An arginine stands out on the largely helical, acid-rich binding site of the target, a bacterial DUF86 domain-containing protein. The binder is an antibody Fv. All structures and binding changes described here are computer predictions, not laboratory observations.

Target sequence: MSPRPWYVRIDDILDAMTNIRTFIDGLTEDTFVSDKKSIRAVAYEIAVIGEAVRHLPAEVKERYTTVPWPRLQAMRNVVIHEYFRIDVDLLWHTVVENLLPLEETLRAIRDAEDG

Starting Fv: VH: QVQLVESGGGVVQPGRSLRLSCAASGFTLSSYTMHWVRQAPGKGLEWVAIILSRRGNKYYADSVKGRFTISRDNSKNTLHLQMNSLRAEDTAIYYCARYGIIFDSSGKLIREMVWGQGTTVTVSS VL: QSVLTQPPSVSEAPRQRVTISCSGSSSDTVTYSVNWYQQFPGKAPKLLIYYGGNRPSGVSDRFSGSKSGTSASLAISGLQSEDEAYYYCAAFDFHLGGYVFGGGTKLTVL

The two are predicted to dock like this:
Amino acid sequence: MSPRPWYVRIDDILDAMTNIRTFIDGLTEDTFVSDKKSIRAVAYEIAVIGEAVRHLPAEVKERYTTVPWPRLQAMRNVVIHEYFRIDVDLLWHTVVENLLPLEETLRAIRDAEDG
Amino acid sequence: QVQLVESGGGVVQPGRSLRLSCAASGFTLSSYTMHWVRQAPGKGLEWVAIILSRRGNKYYADSVKGRFTISRDNSKNTLHLQMNSLRAEDTAIYYCARYGIIFDSSGKLIREMVWGQGTTVTVSS
Amino acid sequence: QSVLTQPPSVSEAPRQRVTISCSGSSSDTVTYSVNWYQQFPGKAPKLLIYYGGNRPSGVSDRFSGSKSGTSASLAISGLQSEDEAYYYCAAFDFHLGGYVFGGGTKLTVL
Repeated sequence: MSPRPWYVRIDDILDAMTNIRTFIDGLTEDTFVSDKKSIRAVAYEIAVIGEAVRHLPAEVKERYTTVPWPRLQAMRNVVIHEYFRIDVDLLWHTVVENLLPLEETLRAIRDAEDG
Repeated sequence: QVQLVESGGGVVQPGRSLRLSCAASGFTLSSYTMHWVRQAPGKGLEWVAIILSRRGNKYYADSVKGRFTISRDNSKNTLHLQMNSLRAEDTAIYYCARYGIIFDSSGKLIREMVWGQGTTVTVSS
Repeated sequence: QSVLTQPPSVSEAPRQRVTISCSGSSSDTVTYSVNWYQQFPGKAPKLLIYYGGNRPSGVSDRFSGSKSGTSASLAISGLQSEDEAYYYCAAFDFHLGGYVFGGGTKLTVL
């Protein structure tokens, strides 16, 4: 089986962001921080994003400097502490302020690679 | 109708303490992340303190850390800023603000901020 | 800590277009999620632009936001005398668990 092309990792990130958007749809900060199912689902997707960024070649990350790759990769460690201890308030703010607004930039990378 | 009304400002001497209050109406204060933001005369906006919703994690600007304490009284639906060891550079208008996120009908995130009108603190001898 | 840098002032003639920049560091930038506030003297700030380019309901389409690399910009077209105000960029920094404001830009309409 041939190696996966790097842009599949961009698709993995975009899919994870779509899942997060679905999981938090209609929630507020207050309802999110008491919704254990949504909290765990979002935290899992953030770990997926971090793993996808870790597998991106360095030259890809250097090419697309409009994306804060180190912050995306670090996001899991900031909000998910050892042994599944999640800072749920920080998780919400990180998702809505720093993660989801990045989707358009990532789609532009994917679109440029297709074309 | 959502409103925030700050009070407790005044003129105080350096080294003294002052307690600001922000009365919230039209919403449950503990359900939202709340802020204190200040503006010194002729200067820009500075985030002073933030208290996150429900669990109430608190964060402070370096300039006030150890001297100021943000808190809320859920029974009175009131946010507070306890300001100790006041300095001349703490002279400012202090605003309280409510952070919010709303999803529109298409699932797009809309950021919402509600501000009070501010209360003035003057620290001088 | 993260720093958002704005020019201290800009000026332009009525009916023209002006841009106000907001710059962060390249390695730790939060400019992709920048919000813009308008503040008239003696009044509380008002949210103009959120997440770099979105307008809240009731904000004129003469105001627009954009982002590129480590920089964000607020553009105001069709300048009017009532646009004279201070303009601030701000962003949430999850490493700090808090918000960062730029230093503010005074707009003068000539």

Numbering runs sequentially along each chain. Binder residues are marked heavy or light, and unmarked residues belong to the target. At the start, the light chain gathers around that arginine, Arg71, the heavy chain reaches Glu29 and Asp89, and both meet His93 and Glu97.

## Heavy 53

Does heavy Ser53→Lys strengthen the hold on the target? No, predicted binding is weaker than at the start. This CDR-H2 serine hydrogen-bonds to Glu29 through both backbone and side chain. Lysine offers a complementary charge but may be too long for so close a fit. The variant yields no reliable pose to check this against.

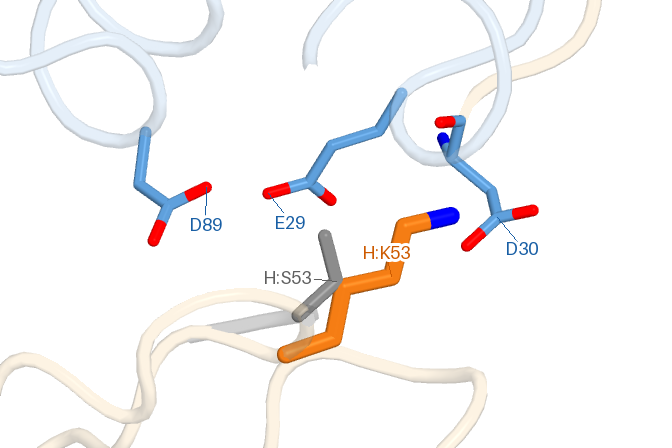
Heavy Ser53→Lys near Glu29 and Asp30, with the old side chain gray, the new one orange and target residues blue. Each close-up shows one of several predicted models, with close polar atoms joined by dashes; the text goes by what most predictions agree on, which may be fewer bonds.

## Heavy 52 and 103, light 94

Would you keep heavy Leu52→Phe + heavy Phe103→Val + light Phe94→Tyr? Keep it; predicted binding improves, making this the current lead. In CDR-L3, tyrosine preserves the packing against Arg71, Met75, Val78, Thr94 and Asn98 and adds a hydrogen bond to the Arg71 backbone. Heavy Phe52 in CDR-H2 still rests on Asp89 and His93, while heavy Val103 in CDR-H3 keeps Trp92 but loses Ile24. Heavy Tyr59 also gains a bond to Asp87. The new hydroxyl plausibly helps, though no change is tested alone.

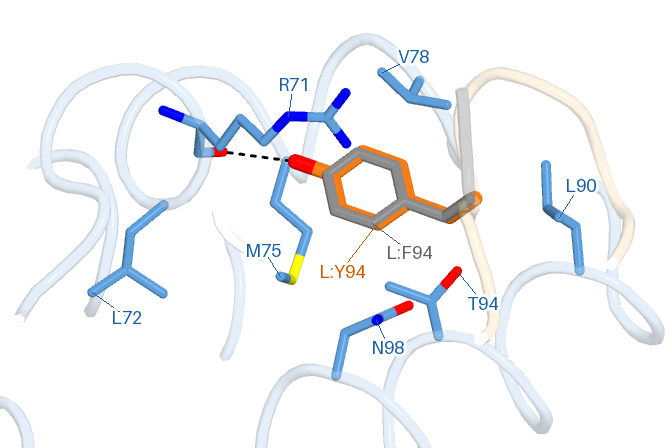
Light Phe94→Tyr among Arg71, Met75, Val78 and Thr94.

## Heavy 102, light 33

Would heavy Ile102→Lys + light Ser33→Ala be a step backward? No, it is a predicted step forward and becomes the current lead. Neither side chain at heavy 102 in CDR-H3 has a lasting contact, and the CDR-L1 alanine only grazes Pro101, where serine packed. Elsewhere, light Tyr51 gains a hydrogen bond to Glu97 and light Tyr94 one to the Met75 backbone, while two other bonds disappear. These contacts do not clearly explain the gain.

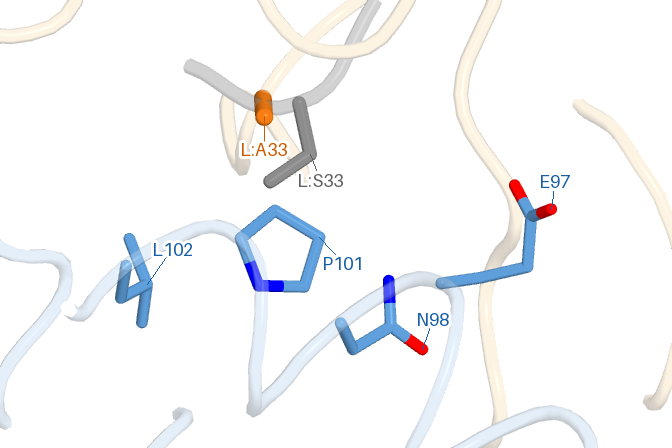
Light Ser33→Ala beside Asn98 and Pro101.

## Light 51

Would light Tyr51→Arg make a stronger or a weaker candidate? Much weaker, the prediction says. This CDR-L2 tyrosine lies against Glu97 and Pro101 and hydrogen-bonds to Glu97 and the Val96 backbone. Arginine could in principle pair with Glu97, but no dependable pose emerges. The ring's shape and hydroxyl probably matter more than added charge.

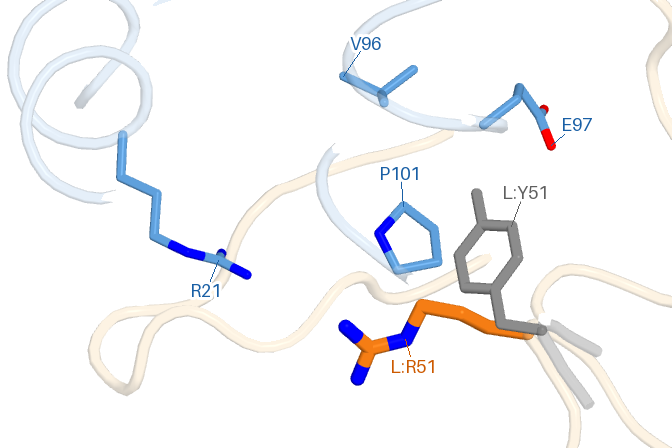
Light Tyr51→Arg near Val96, Glu97 and Pro101.

## Heavy 52, light 33 and 51

Does heavy Phe52→Trp + light Ala33→Leu + light Tyr51→Phe tighten the grip? No, modelled binding weakens. Tryptophan adds contact with Leu90 and the new leucine reaches Leu102, but light Phe51, lacking a hydroxyl, loses both hydrogen bonds. The salt bridge from light Asp28 to Arg71 also goes. Extra packing seems not to repay the lost polar contacts, though the blame cannot be divided.

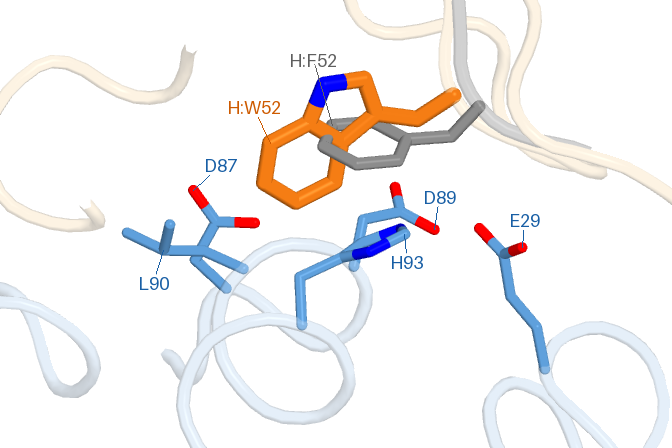
Heavy Phe52→Trp beside Asp89, Leu90 and His93.

## Light 30

Would you keep or drop light Val30→Ala? Keep it; computed binding improves, and it becomes the current lead. In CDR-L1, valine only brushes Arg71, whereas alanine packs against Pro68. The smaller side chain may let this loop settle closer to the target's own loop.

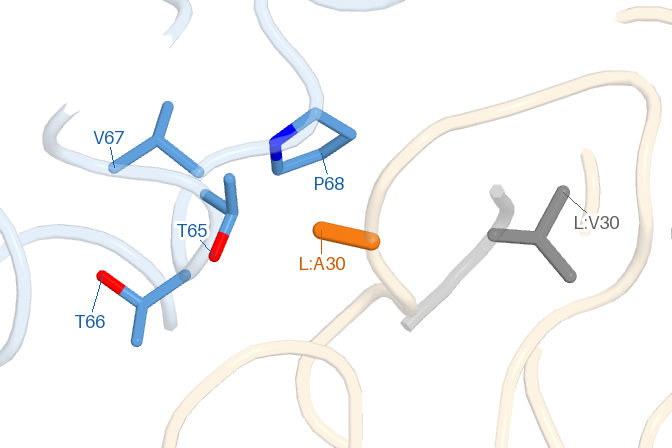
Light Val30→Ala near Thr66 and Pro68, with the old binder laid onto the new pose.

## Heavy 106 and 107, light 56

Would heavy Ser106→Gly + heavy Gly107→Asn + light Pro56→Ala set the binder back? Yes, predicted binding worsens. None of the original residues, two in CDR-H3 and one in CDR-L2, holds a stable contact. The asparagine now packs on Arg21 and forms a backbone hydrogen bond with it, but light Tyr32 shifts off Arg71 and heavy Arg111 stops packing on Glu97. A peripheral gain may be costing central contacts.

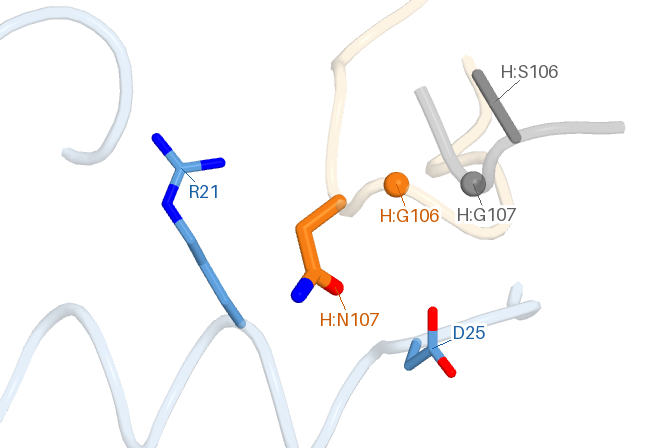
Heavy Gly107→Asn and heavy Ser106→Gly near Arg21 and Asp25, with the old binder laid onto the new pose.

## Light 28, 31 and 94

Is light Asp28→Asn + light Thr31→Asp + light Tyr94→Arg a stronger or a weaker candidate? Far weaker, by prediction, and without a trustworthy pose. In CDR-L1, asparagine removes the charge that paired with Arg71, and aspartate replaces a threonine that only skimmed Thr66 and Pro68. At light 94, a positive charge replaces a ring packed against Arg71. Together the changes probably undo the hold on that arginine.

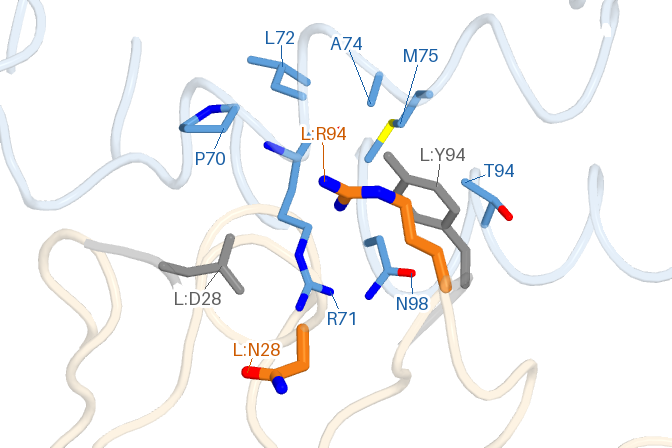
Light Tyr94→Arg and light Asp28→Asn near Arg71 and Met75, with the variant laid onto the earlier design's pose.

## Heavy 59

Does heavy Tyr59→Glu strengthen binding? No, predicted binding falls sharply. The CDR-H2 tyrosine hydrogen-bonds to Asp87, while glutamate finds no lasting partner, and heavy Asn57 loses its own bond to Asp87. Replacing a hydrogen-bond donor with an acid likely brings repulsion in this acidic corner.

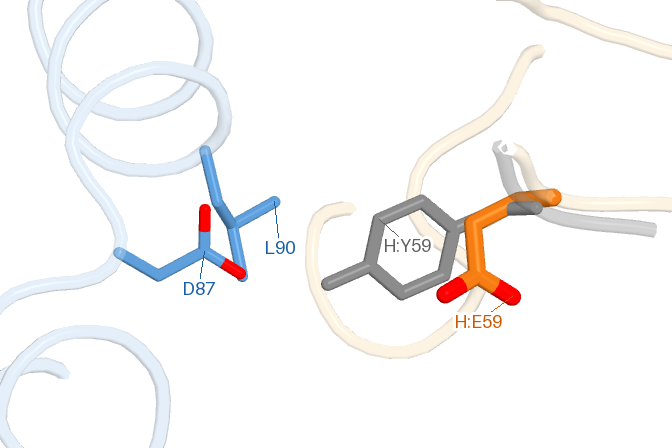
Heavy Tyr59→Glu near Asp87 and Leu90.

## Light 35

Is light Asn35→Asp one to keep? Drop it; modelled binding suffers. This CDR-L1 amide hydrogen-bonds to Glu97. Aspartate is similar in size but normally cannot donate that bond, and it shares the glutamate's charge. The contact vanishes, as does the bond from light Tyr51 to Glu97.

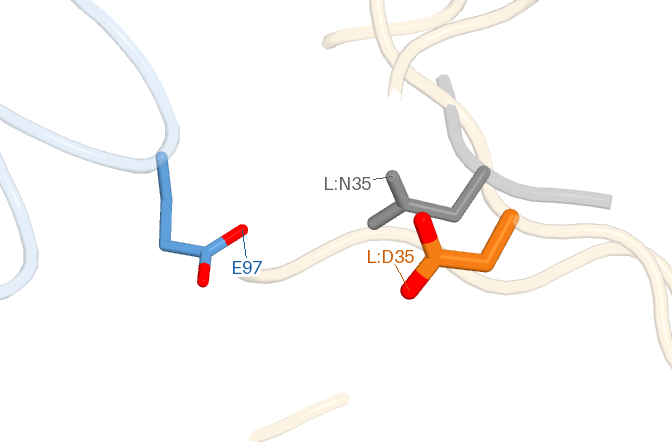
Light Asn35→Asp beside Glu97.

## Heavy 55 and 106

Would heavy Arg55→Gly + heavy Ser106→Gly be a step backward? No, in the prediction it is more like standing still, so the current lead stays. CDR-H2 loses the arginine's packing on Val88, while heavy Gly106 comes just within reach of Arg21 and Asp25. Either both side chains matter little, or new CDR-H3 contacts with Ile24 and Trp92 offset the loss.

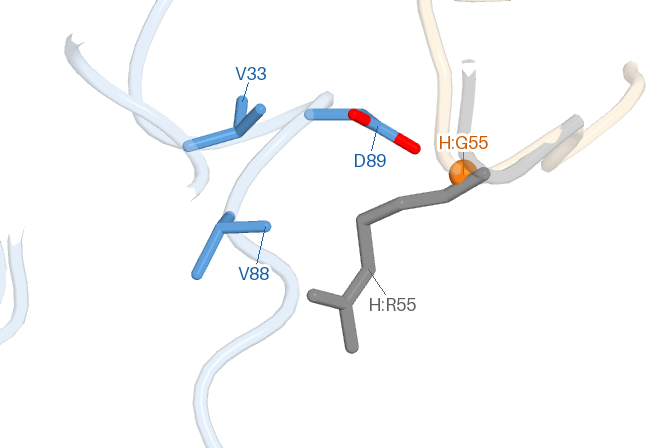
Heavy Arg55→Gly near Val33, Val88 and Asp89.

## Heavy 107

Would heavy Gly107→Asn alone make a stronger or a weaker candidate? Weaker, the modelling suggests. The backbone bond to Arg21 appears again, but light Tyr51 loses its packing on Val96, and light His95 its packing on Arg71. Glycine may permit a loop shape that asparagine strains, which could also explain the earlier variant carrying this change.

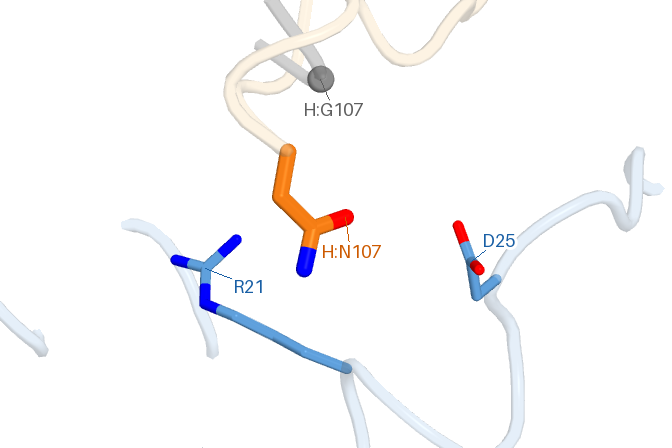
Heavy Gly107→Asn near Arg21 and Asp25, with the old binder laid onto the new pose.

## Heavy 52, light 32 and 35

Does heavy Phe52→Tyr + light Tyr32→Leu + light Asn35→Lys improve the hold? No, computed binding is much weaker. Heavy Tyr52 packs as phenylalanine did, and the lysine forms a salt bridge with Glu97. However, the CDR-L1 tyrosine packed on Pro68, Arg71 and Asn98 and hydrogen-bonded to Arg71, whereas leucine only grazes the last two. Losing that ring is a plausible cause, though it is not tested separately.

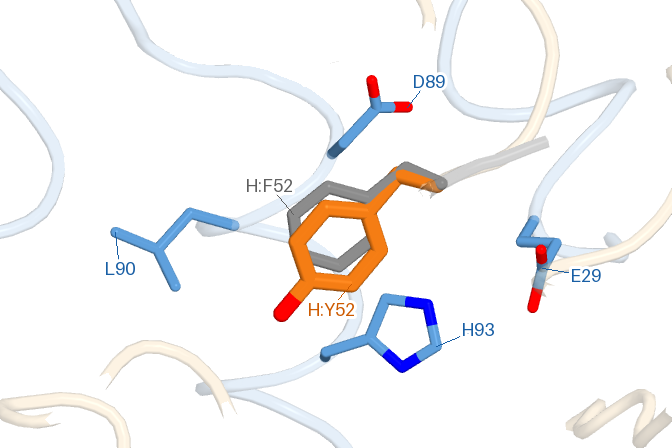
Heavy Phe52→Tyr beside Asp89 and His93.

## Heavy 57, light 94 and 99

Would you keep heavy Asn57→Asp + light Tyr94→Leu + light Tyr99→Leu? Drop it; predicted binding suffers badly. In CDR-H2, a hydrogen bond to Asp87 gives way to a negative charge close to Asp87 and Asp89. Light Leu94 still touches Val78 and Thr94 but loses Arg71, Ala74 and Met75, including both backbone bonds. Light 99 in CDR-L3 gives up only a faint contact with Glu97, so the other two changes are likelier causes.

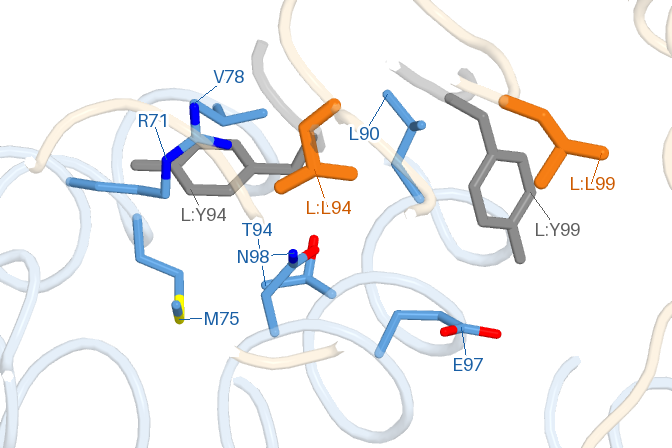
Light Tyr94→Leu and light Tyr99→Leu near Arg71, Met75, Thr94 and Glu97.

## Heavy 57, light 28

Would heavy Asn57→Gly + light Asp28→Leu be a step backward? Yes, binding is expected to worsen. Glycine gives up the hydrogen bond to Asp87, and leucine trades the Arg71 salt bridge for a glancing touch. Each removes a polar partner from a charged target residue, so either could be responsible.

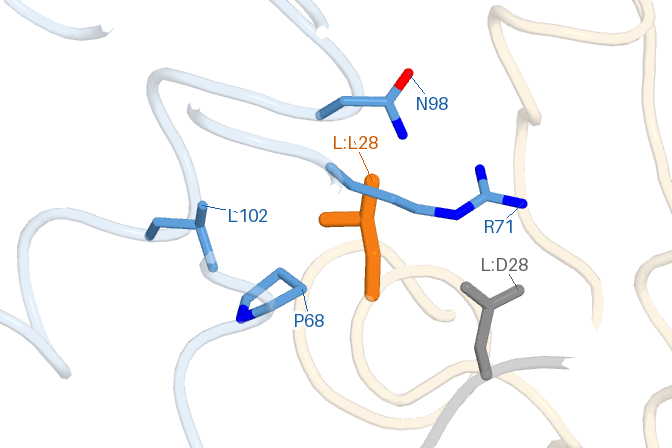
Light Asp28→Leu near Pro68 and Arg71, with the old binder laid onto the new pose.

## What the target asks of a binder

The best design carries heavy Leu52→Phe + heavy Ile102→Lys + heavy Phe103→Val + light Val30→Ala + light Ser33→Ala + light Phe94→Tyr. Its predicted binding is far better than at the start, with moderate confidence in the modelled interface.

Final Fv: VH: QVQLVESGGGVVQPGRSLRLSCAASGFTLSSYTMHWVRQAPGKGLEWVAIIFSRRGNKYYADSVKGRFTISRDNSKNTLHLQMNSLRAEDTAIYYCARYGIKVDSSGKLIREMVWGQGTTVTVSS VL: QSVLTQPPSVSEAPRQRVTISCSGSSSDTATYAVNWYQQFPGKAPKLLIYYGGNRPSGVSDRFSGSKSGTSASLAISGLQSEDEAYYYCAAFDYHLGGYVFGGGTKLTVL

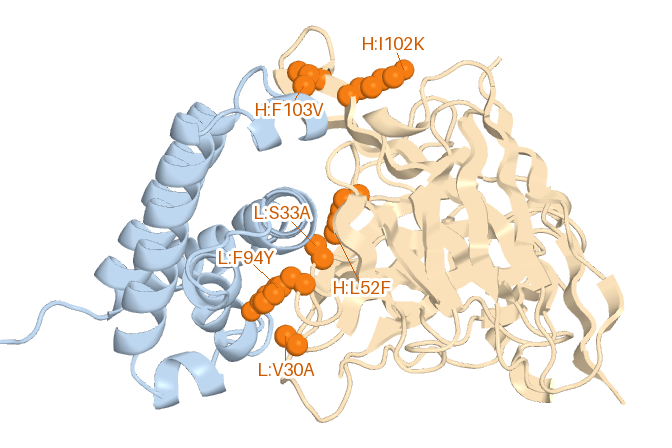
The final complex, with the target pale blue, the binder pale orange and side chains that differ from the start as orange spheres.

Around Arg71, the predictions favor acids at light 28 and 93 and tyrosines at light 32 and 94, which both pack and hydrogen-bond. Near Pro68, they favor a small residue at light 30.

Around Glu97, they favor neutral donors at light Asn35, light Tyr51 and heavy Tyr99, alongside the salt bridge from heavy Arg111. Asp87 likewise suits the donors heavy Asn57 and heavy Tyr59. Heavy Phe52 and light Phe92 supply aromatic packing on His93.

The predictions argue against acids facing Asp87 or Glu97, against removing the interface tyrosines, and against replacing heavy Ser53 or heavy Gly107 with something larger. Opposite charge alone is not enough: lysine at heavy 53 and arginine at light 51 both lower predicted binding despite having a glutamate nearby.